Designing a nanobody against UPF0235 protein E6J13_16115

The target is the bacterial UPF0235 protein E6J13_16115.

Target sequence: MTAATTRLKVRVSPGSRRPGIAGRHGDAWKVRVAAPPEDGKANEAVLRLLAETLDVPRSSVTLVSGQTSRDKIVVLNGLEQAQTERLLASAGKEGER

Starting nanobody, numbered sequentially along the chain: QVQLQESGGGLVQPGGSLRLSCAASGRTFGTRHDSWFRQAPGKEREFVATAMVRTGRTFYADSVQGRFTVSRDNAKNTVYLQMNSLKPEDTAVYYCAILRVLPSGELQFYWGQGTQVTVSS

Computed backbone of the complex, before any changes:
Amino acid sequence: MTAATTRLKVRVSPGSRRPGIAGRHGDAWKVRVAAPPEDGKANEAVLRLLAETLDVPRSSVTLVSGQTSRDKIVVLNGLEQAQTERLLASAGKEGER
Amino acid sequence: QVQLQESGGGLVQPGGSLRLSCAASGRTFGTRHDSWFRQAPGKEREFVATAMVRTGRTFYADSVQGRFTVSRDNAKNTVYLQMNSLKPEDTAVYYCAILRVLPSGELQFYWGQGTQVTVSS
Repeated sequence: MTAATTRLKVRVSPGSRRPGIAGRHGDAWKVRVAAPPEDGKANEAVLRLLAETLDVPRSSVTLVSGQTSRDKIVVLNGLEQAQTERLLASAGKEGER
Repeated sequence: QVQLQESGGGLVQPGGSLRLSCAASGRTFGTRHDSWFRQAPGKEREFVATAMVRTGRTFYADSVQGRFTVSRDNAKNTVYLQMNSLKPEDTAVYYCAILRVLPSGELQFYWGQGTQVTVSS
């Protein structure tokens, strides 16, 4: 039995007054966070938002690329890719309207 | 240390219905997702449905949206998949899976052994 792993491309909008999953653009998920970009605050906010949206512990969500970029790669240990994509799609529809 | 056993599969005609059951036993504390996957011969395993245990929200693959319903009976520690309006392309081995958060915070994904669903005239 092999542990599932999900890899996501994320485009981050820091300093947003409407935090949430904002849908998909291409192969990336648009994510808005209230936290400012400095001192890793936006990074932490993105990872926490993903964990909360997917109902998994923060420790299972890891930033593996894009520490200083709006374009990030996040890995979720223990989550299956297609399932995760469906959950985010549902959350994004709620955040758009 | 979670054991999952599916049941309820079988042969059914197109347009028919089946209800799959997944009995969970063992240490199920910390379960967060109740999921169903399926795998047809020669294809990759694909996602079918998930219920989030803590919120009750449900999510479905596009191919089954509106036809399948995932649910849980907490008293029986059993997960269900109600499959209506079945089509030949629904033919697959269906697997129950749960995502459990251990006391350490680690995620573990447990799979059942699968139950065959065959939709054919």

All structures and binding effects here are computed predictions that only experiments could confirm.

1. What happens if the nanobody's arginine 32 goes to histidine, threonine 50 to isoleucine and tyrosine 110 to phenylalanine? Arg32, in CDR1, forms a salt bridge and a backbone hydrogen bond with target Asp55. Thr50, in CDR2, hydrogen bonds to target Gln83, while Tyr110, in CDR3, only grazes target Met1. The modelled interaction gets much weaker, with no reliable placement for the nanobody, so the starting design remains the template, the best design so far. Histidine is mostly uncharged and isoleucine's side chain cannot hydrogen bond, so lost polar contacts are plausible causes, though neither is isolated.

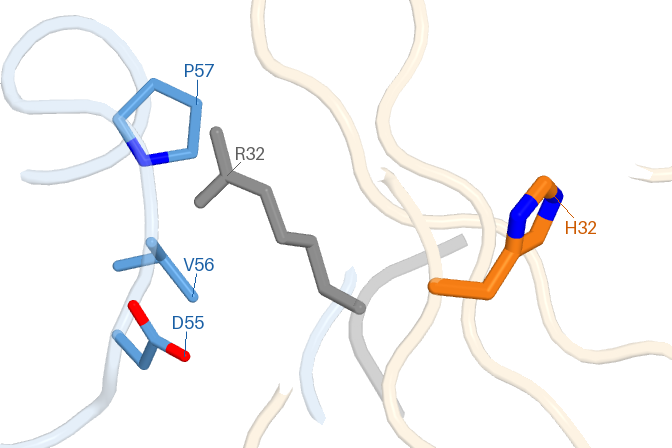
Arginine 32 to histidine near target Asp55, Val56 and Pro57, with the old side chain gray, the new one orange and target residues blue. The close-ups each come from a single predicted structure, whose polar contacts are dashed; the discussion ignores those that don't recur across predictions.

2. How does histidine 33 to asparagine fare? This CDR1 residue hydrogen bonds to target Gln83 and the backbone of target Leu54. The swap leaves the modelled interaction far weaker and the pose uncertain, and it is dropped. Asparagine can also hydrogen bond, so the site may need the reach or bulk of a ring as well.

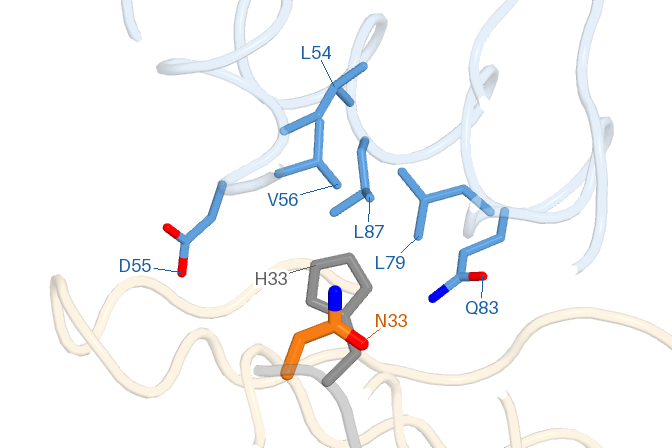
Histidine 33 to asparagine near target Leu54, Gln83 and Leu87.

3. What does phenylalanine 59 to histidine do? Phe59, in CDR2, rests against target Leu87 and Ser90. The strength of the modelled interaction hardly changes, and the template stays. Histidine keeps both contacts and adds a hydrogen bond to target Ser90. That bond may simply make up for a less hydrophobic ring beside the leucine.

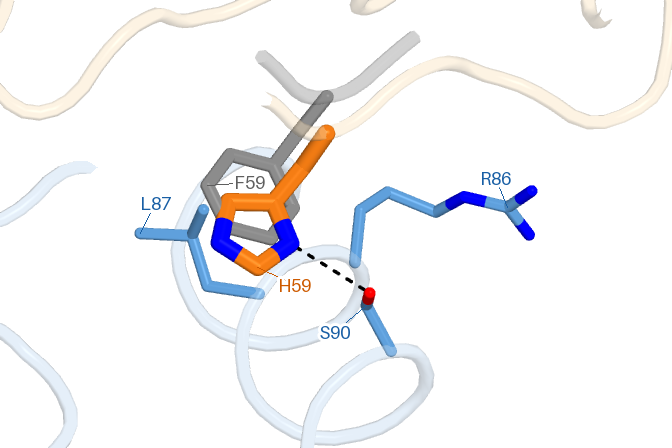
Phenylalanine 59 to histidine beside target Leu87 and Ser90.

4. What about methionine 52 to leucine with phenylalanine 59 to threonine? Met52, in CDR2, lies against target Leu54, Asp55 and Leu87, and Phe59 meets target Leu87 and Ser90. The modelled interaction gets stronger, and this candidate becomes the template. Leu52 keeps only target Leu87, while Thr59 sits against target Arg86 and Leu87 and hydrogen bonds to the Arg86 backbone. Elsewhere, the nanobody's Thr50 nestles against target Gln83, and its Phe109 against target Glu80. A smaller residue at 59 may let the nanobody settle closer to this helix, but the swaps share the credit.

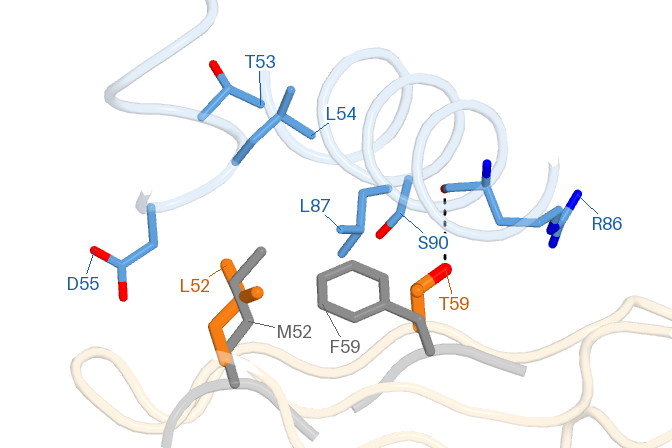
Methionine 52 to leucine and phenylalanine 59 to threonine, with target Leu54, Asp55, Arg86 and Leu87.

5. How does the design respond to histidine 33 to tyrosine? His33 makes hydrogen bonds to target Gln83 and the target Leu54 backbone. This time the modelled interaction gets much stronger, and the swap joins the template. Tyr33 keeps the backbone bond and lays its ring against target Leu79, Gln83 and Leu87. The nanobody also gains a hydrogen bond from Arg57 to target Ser90 and a contact from Phe109 to target Ala4, though its Thr50 and Arg54 lose some packing. Tyrosine probably suits the site because it covers hydrophobic surface while still offering the backbone a polar partner.

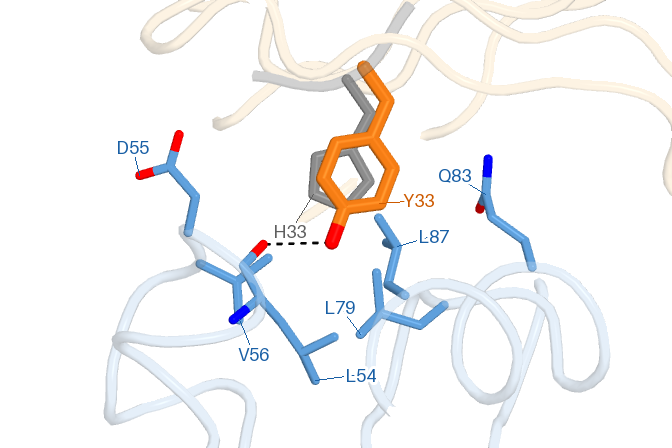
Histidine 33 to tyrosine among target Leu54, Leu79, Gln83 and Leu87.

6. What follows from phenylalanine 109 to lysine? Phe109, in CDR3, leans on target Ala4 and Glu80. A far weaker modelled interaction results, with no dependable pose, and Phe109 stays. Lysine could in principle pair with the glutamate, but a flexible, charged chain apparently cannot replace the ring's flat, nonpolar surface.

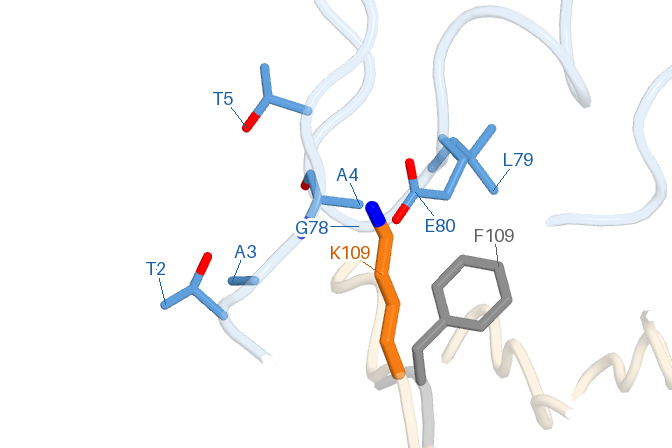
Phenylalanine 109 to lysine, laid onto the template's pose near target Ala4 and Glu80.

7. What is the effect of threonine 59 to arginine plus glycine 105 to histidine? Thr59 touches target Arg86 and Leu87 and bonds to the Arg86 backbone. Gly105, in CDR3, just brushes target Pro57 and Ser59. The modelled interaction weakens sharply, no convincing arrangement emerges, and both swaps are discarded. The new arginine may be repelled by target Arg86, or histidine may crowd a loop that relies on glycine's flexibility.

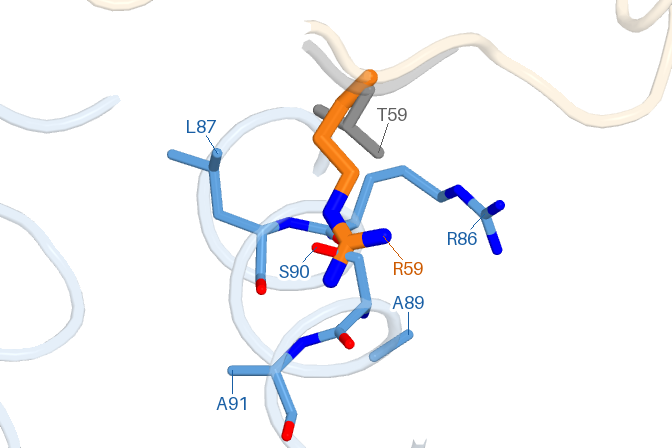
Threonine 59 to arginine, overlaid on the template's pose beside target Arg86 and Leu87.

8. How do tyrosine 33 to phenylalanine, arginine 57 to asparagine and threonine 59 to arginine work together? Tyr33 bonds to the target Leu54 backbone and touches target Leu79, Gln83 and Leu87. The nanobody's Arg57, in CDR2, hydrogen bonds to target Ser90 and the backbones of target Thr53 and Leu87, and Thr59 meets target Arg86 and Leu87. Together they make the modelled interaction much weaker and the pose unreliable, so the template holds. Phenylalanine lacks tyrosine's hydroxyl, asparagine lacks arginine's reach, and position 59 again brings positive charge near target Arg86. Any of these could be responsible.

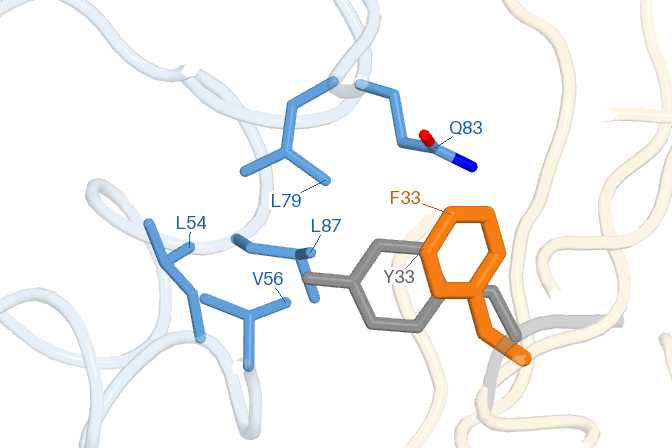
Tyrosine 33 to phenylalanine, laid onto the template's pose with target Leu54, Leu79, Gln83 and Leu87.

9. What comes of tyrosine 33 to tryptophan, valine 101 to arginine and leucine 107 to phenylalanine? Tyr33 occupies its site by target Leu54, Leu79, Gln83 and Leu87. In CDR3, Val101 touches target Pro57, and Leu107 fits among target Val56, Pro57, Ser60, Gly78 and Leu79. The modelled interaction is far weaker, the nanobody's position is left in doubt, and none of the swaps is kept. Every new side chain is larger, so crowding is a reasonable guess, though its location is unknown.

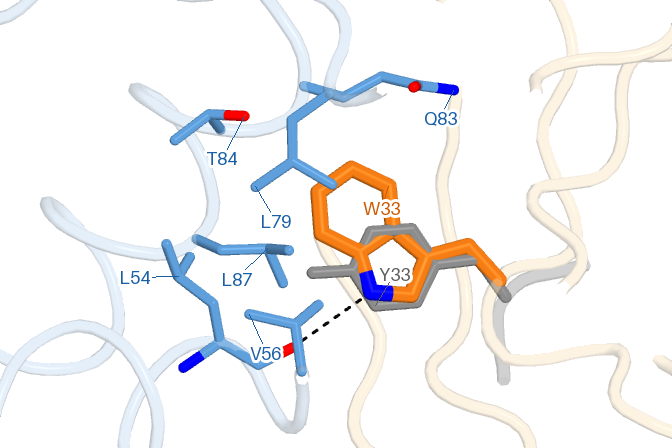
Tyrosine 33 to tryptophan near target Leu54, Leu79, Gln83 and Leu87.

10. Where do arginine 54 to serine and phenylalanine 109 to tyrosine lead? The nanobody's Arg54, in CDR2, forms a salt bridge with target Asp55, and Phe109 contacts target Ala4 and Glu80. They lead to a much weaker modelled interaction without a trustworthy pose, and the template is unchanged. Serine cannot supply the salt bridge, and the added hydroxyl at 109 may be hard to accommodate. The two effects cannot be separated here.

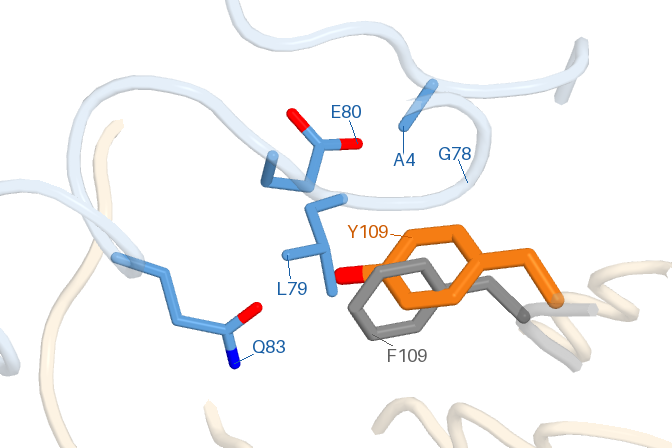
Phenylalanine 109 to tyrosine, overlaid on the template's pose near target Ala4 and Glu80.

11. What happens with phenylalanine 29 to serine, leucine 52 to methionine and threonine 59 to valine? Phe29, in CDR1, has no lasting contact with the target. Leu52 touches target Leu87, and Thr59 lies against target Arg86 and Leu87, bonding to the Arg86 backbone. The modelled interaction gets stronger, and all three swaps enter the template. The restored Met52 reaches target Leu54 as well as Leu87, and the nanobody's Arg54 regains its packing against target Asp55. Val59 keeps threonine's packing without the hydrogen bond, suggesting that the bond is dispensable. Better hydrophobic coverage may explain the gain, though no swap is isolated. Ser29 still makes no steady contact, so any part it plays is unexplained.

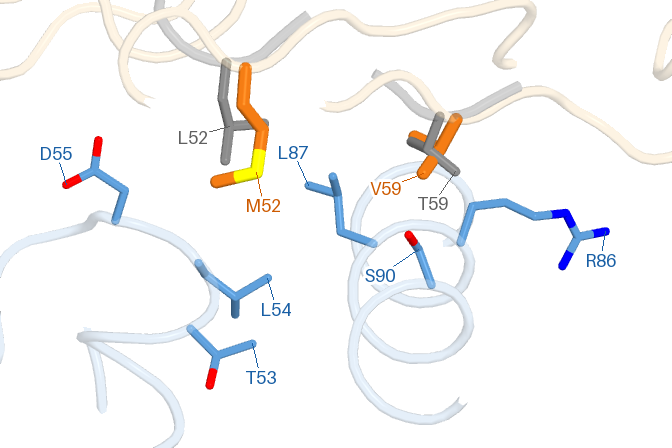
Threonine 59 to valine and leucine 52 to methionine, with target Leu54, Arg86 and Leu87.

12. How does a candidate with serine 35 to glycine, valine 101 to isoleucine and leucine 107 to glycine perform? Ser35, in CDR1, hydrogen bonds to target Gln83. Val101 touches target Pro57, and Leu107 contacts target Val56, Pro57, Ser60, Gly78 and Leu79. The modelled interaction gets much weaker, and the candidate is set aside. Gly35 loses steady contact, Gly107 only skims target Ala3 and Gly78, and the salt bridge between nanobody Arg32 and target Asp55 disappears. Ile101 adds target Val56, and nanobody Leu99 picks up target Gly78 and Leu79, but these gains apparently cannot offset the missing side chains.

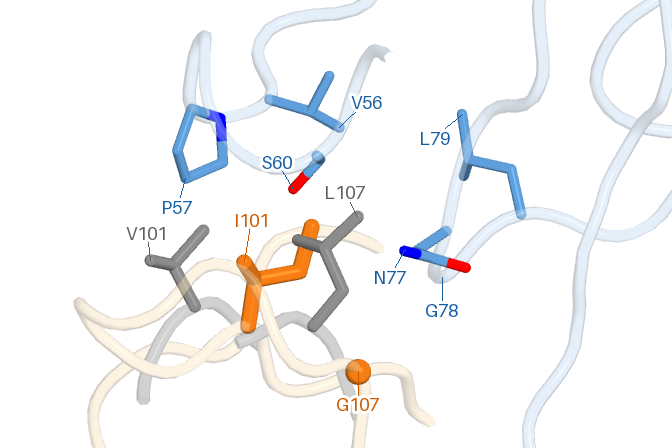
Leucine 107 to glycine and valine 101 to isoleucine near target Val56, Pro57, Gly78 and Leu79.

13. What about serine 35 to proline? Ser35 offers its hydroxyl to target Gln83. With proline there, the modelled interaction is far weaker, so serine stays. Pro35 makes only glancing contact with the glutamine, while nanobody Tyr33 loses target Leu79 and nanobody Met52 loses target Leu54. The missing hydrogen bond probably matters, and proline may also distort the strand that carries it.

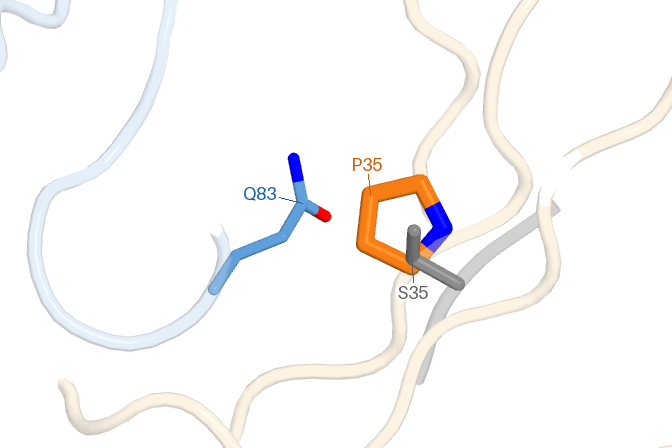
Serine 35 to proline beside target Gln83.

14. What does leucine 107 to serine change? Leu107 sits where the target's Val56, Pro57 and Ser60 meet its Gly78 and Leu79. The modelled interaction gets weaker, and the template keeps leucine. Ser107 hydrogen bonds to target Ser60 but gives up the packing, and the nanobody's Tyr33, Phe47 and Met52 also lose contacts, although others form. A hydrogen bond seems a poor trade for filling this largely nonpolar hollow.

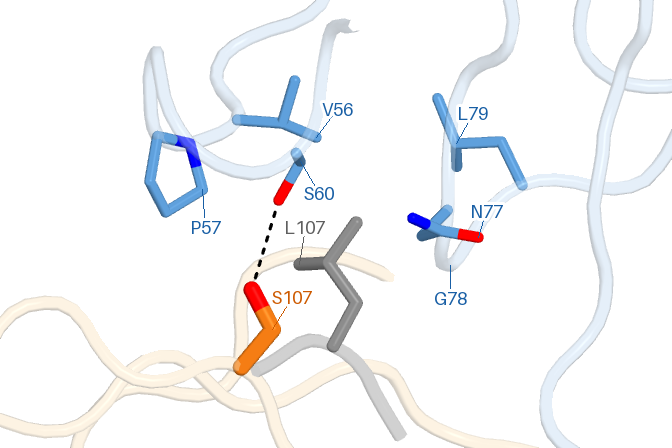
Leucine 107 to serine near target Val56, Pro57, Ser60, Gly78 and Leu79.

15. How does tyrosine 33 to glycine turn out? Tyr33 now touches target Leu54, Leu79, Gln83 and Leu87 and bonds to the Leu54 backbone. The modelled interaction becomes much weaker, and the swap is not carried forward. Gly33 has no lasting contact, nanobody Met52 slips from target Leu54 to Asp55, and nanobody Leu107 trades target Val56 and Ser60 for Asn77. The tyrosine appears both to fill its own site and to hold its neighbors in position.

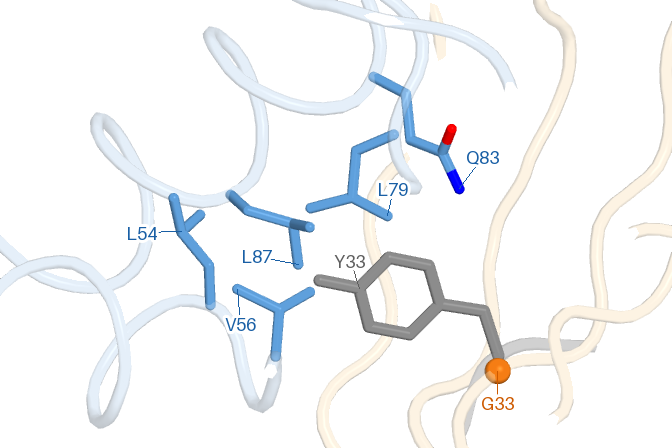
Tyrosine 33 to glycine, with target Leu54, Leu79, Gln83 and Leu87.

16. What results from threonine 50 to glutamine? Thr50 hydrogen bonds to target Gln83. The outcome is a far weaker modelled interaction, and threonine stays. Yet Gln50 keeps the bond and also presses against target Gln83 and Leu87. Elsewhere, nanobody Phe47 loses target Ala82, and nanobody Phe109 loses target Ala4 while gaining Gln83. The longer side chain may nudge the partners out of register, but the contacts do not fully explain so large a drop.

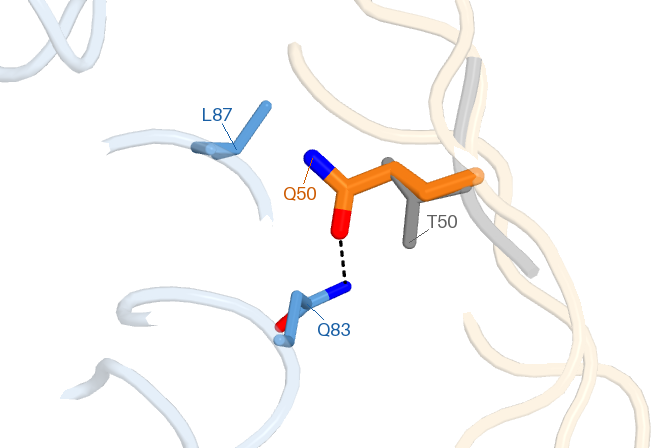
Threonine 50 to glutamine beside target Gln83 and Leu87.

The best design overall is candidate 11, whose modelled interaction is much stronger than that of the starting nanobody and whose interface is confidently predicted. Its net changes are phenylalanine 29 to serine, histidine 33 to tyrosine and phenylalanine 59 to valine.

Final sequence: QVQLQESGGGLVQPGGSLRLSCAASGRTSGTRYDSWFRQAPGKEREFVATAMVRTGRTVYADSVQGRFTVSRDNAKNTVYLQMNSLKPEDTAVYYCAILRVLPSGELQFYWGQGTQVTVSS

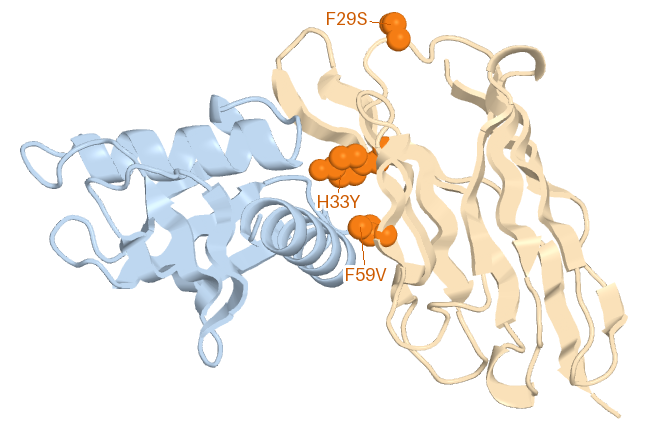
The final complex, with the target pale blue, the nanobody pale orange and side chains that differ from the start as orange spheres.

So what does this target want from a binder? The predictions most clearly favor tyrosine at nanobody position 33, covering target Leu54, Leu79, Gln83 and Leu87 while bonding to the Leu54 backbone. They also favor small hydroxyl side chains at 35 and 50 for target Gln83, leucine at 107 for the hollow by target Val56 and Pro57, and phenylalanine at 109 against target Ala4 and Glu80. Methionine at 52 and a compact valine at 59 complete the cover around target Leu87, though their evidence comes from combined swaps.

Around this core, the best model has nanobody Arg32 and Arg54 pairing with target Asp55, nanobody Arg57 bonding to target Ser90, and nanobody Val101 touching target Pro57. The framework contributes too, with Phe37 against target Glu80, Phe47 against target Ala82, Gln83 and Arg86, and Tyr60 and Asp62 engaging target Arg86. None of these residues is tested alone.

The predictions argue against shrinking the side chains at nanobody positions 33 or 107, putting proline at 35, lengthening 50 to glutamine or placing lysine at 109. Less directly, they discourage arginine at 59 and removing the arginines that face target Asp55. On this surface, they favor a close fit over simply adding hydrogen bonds or contacts.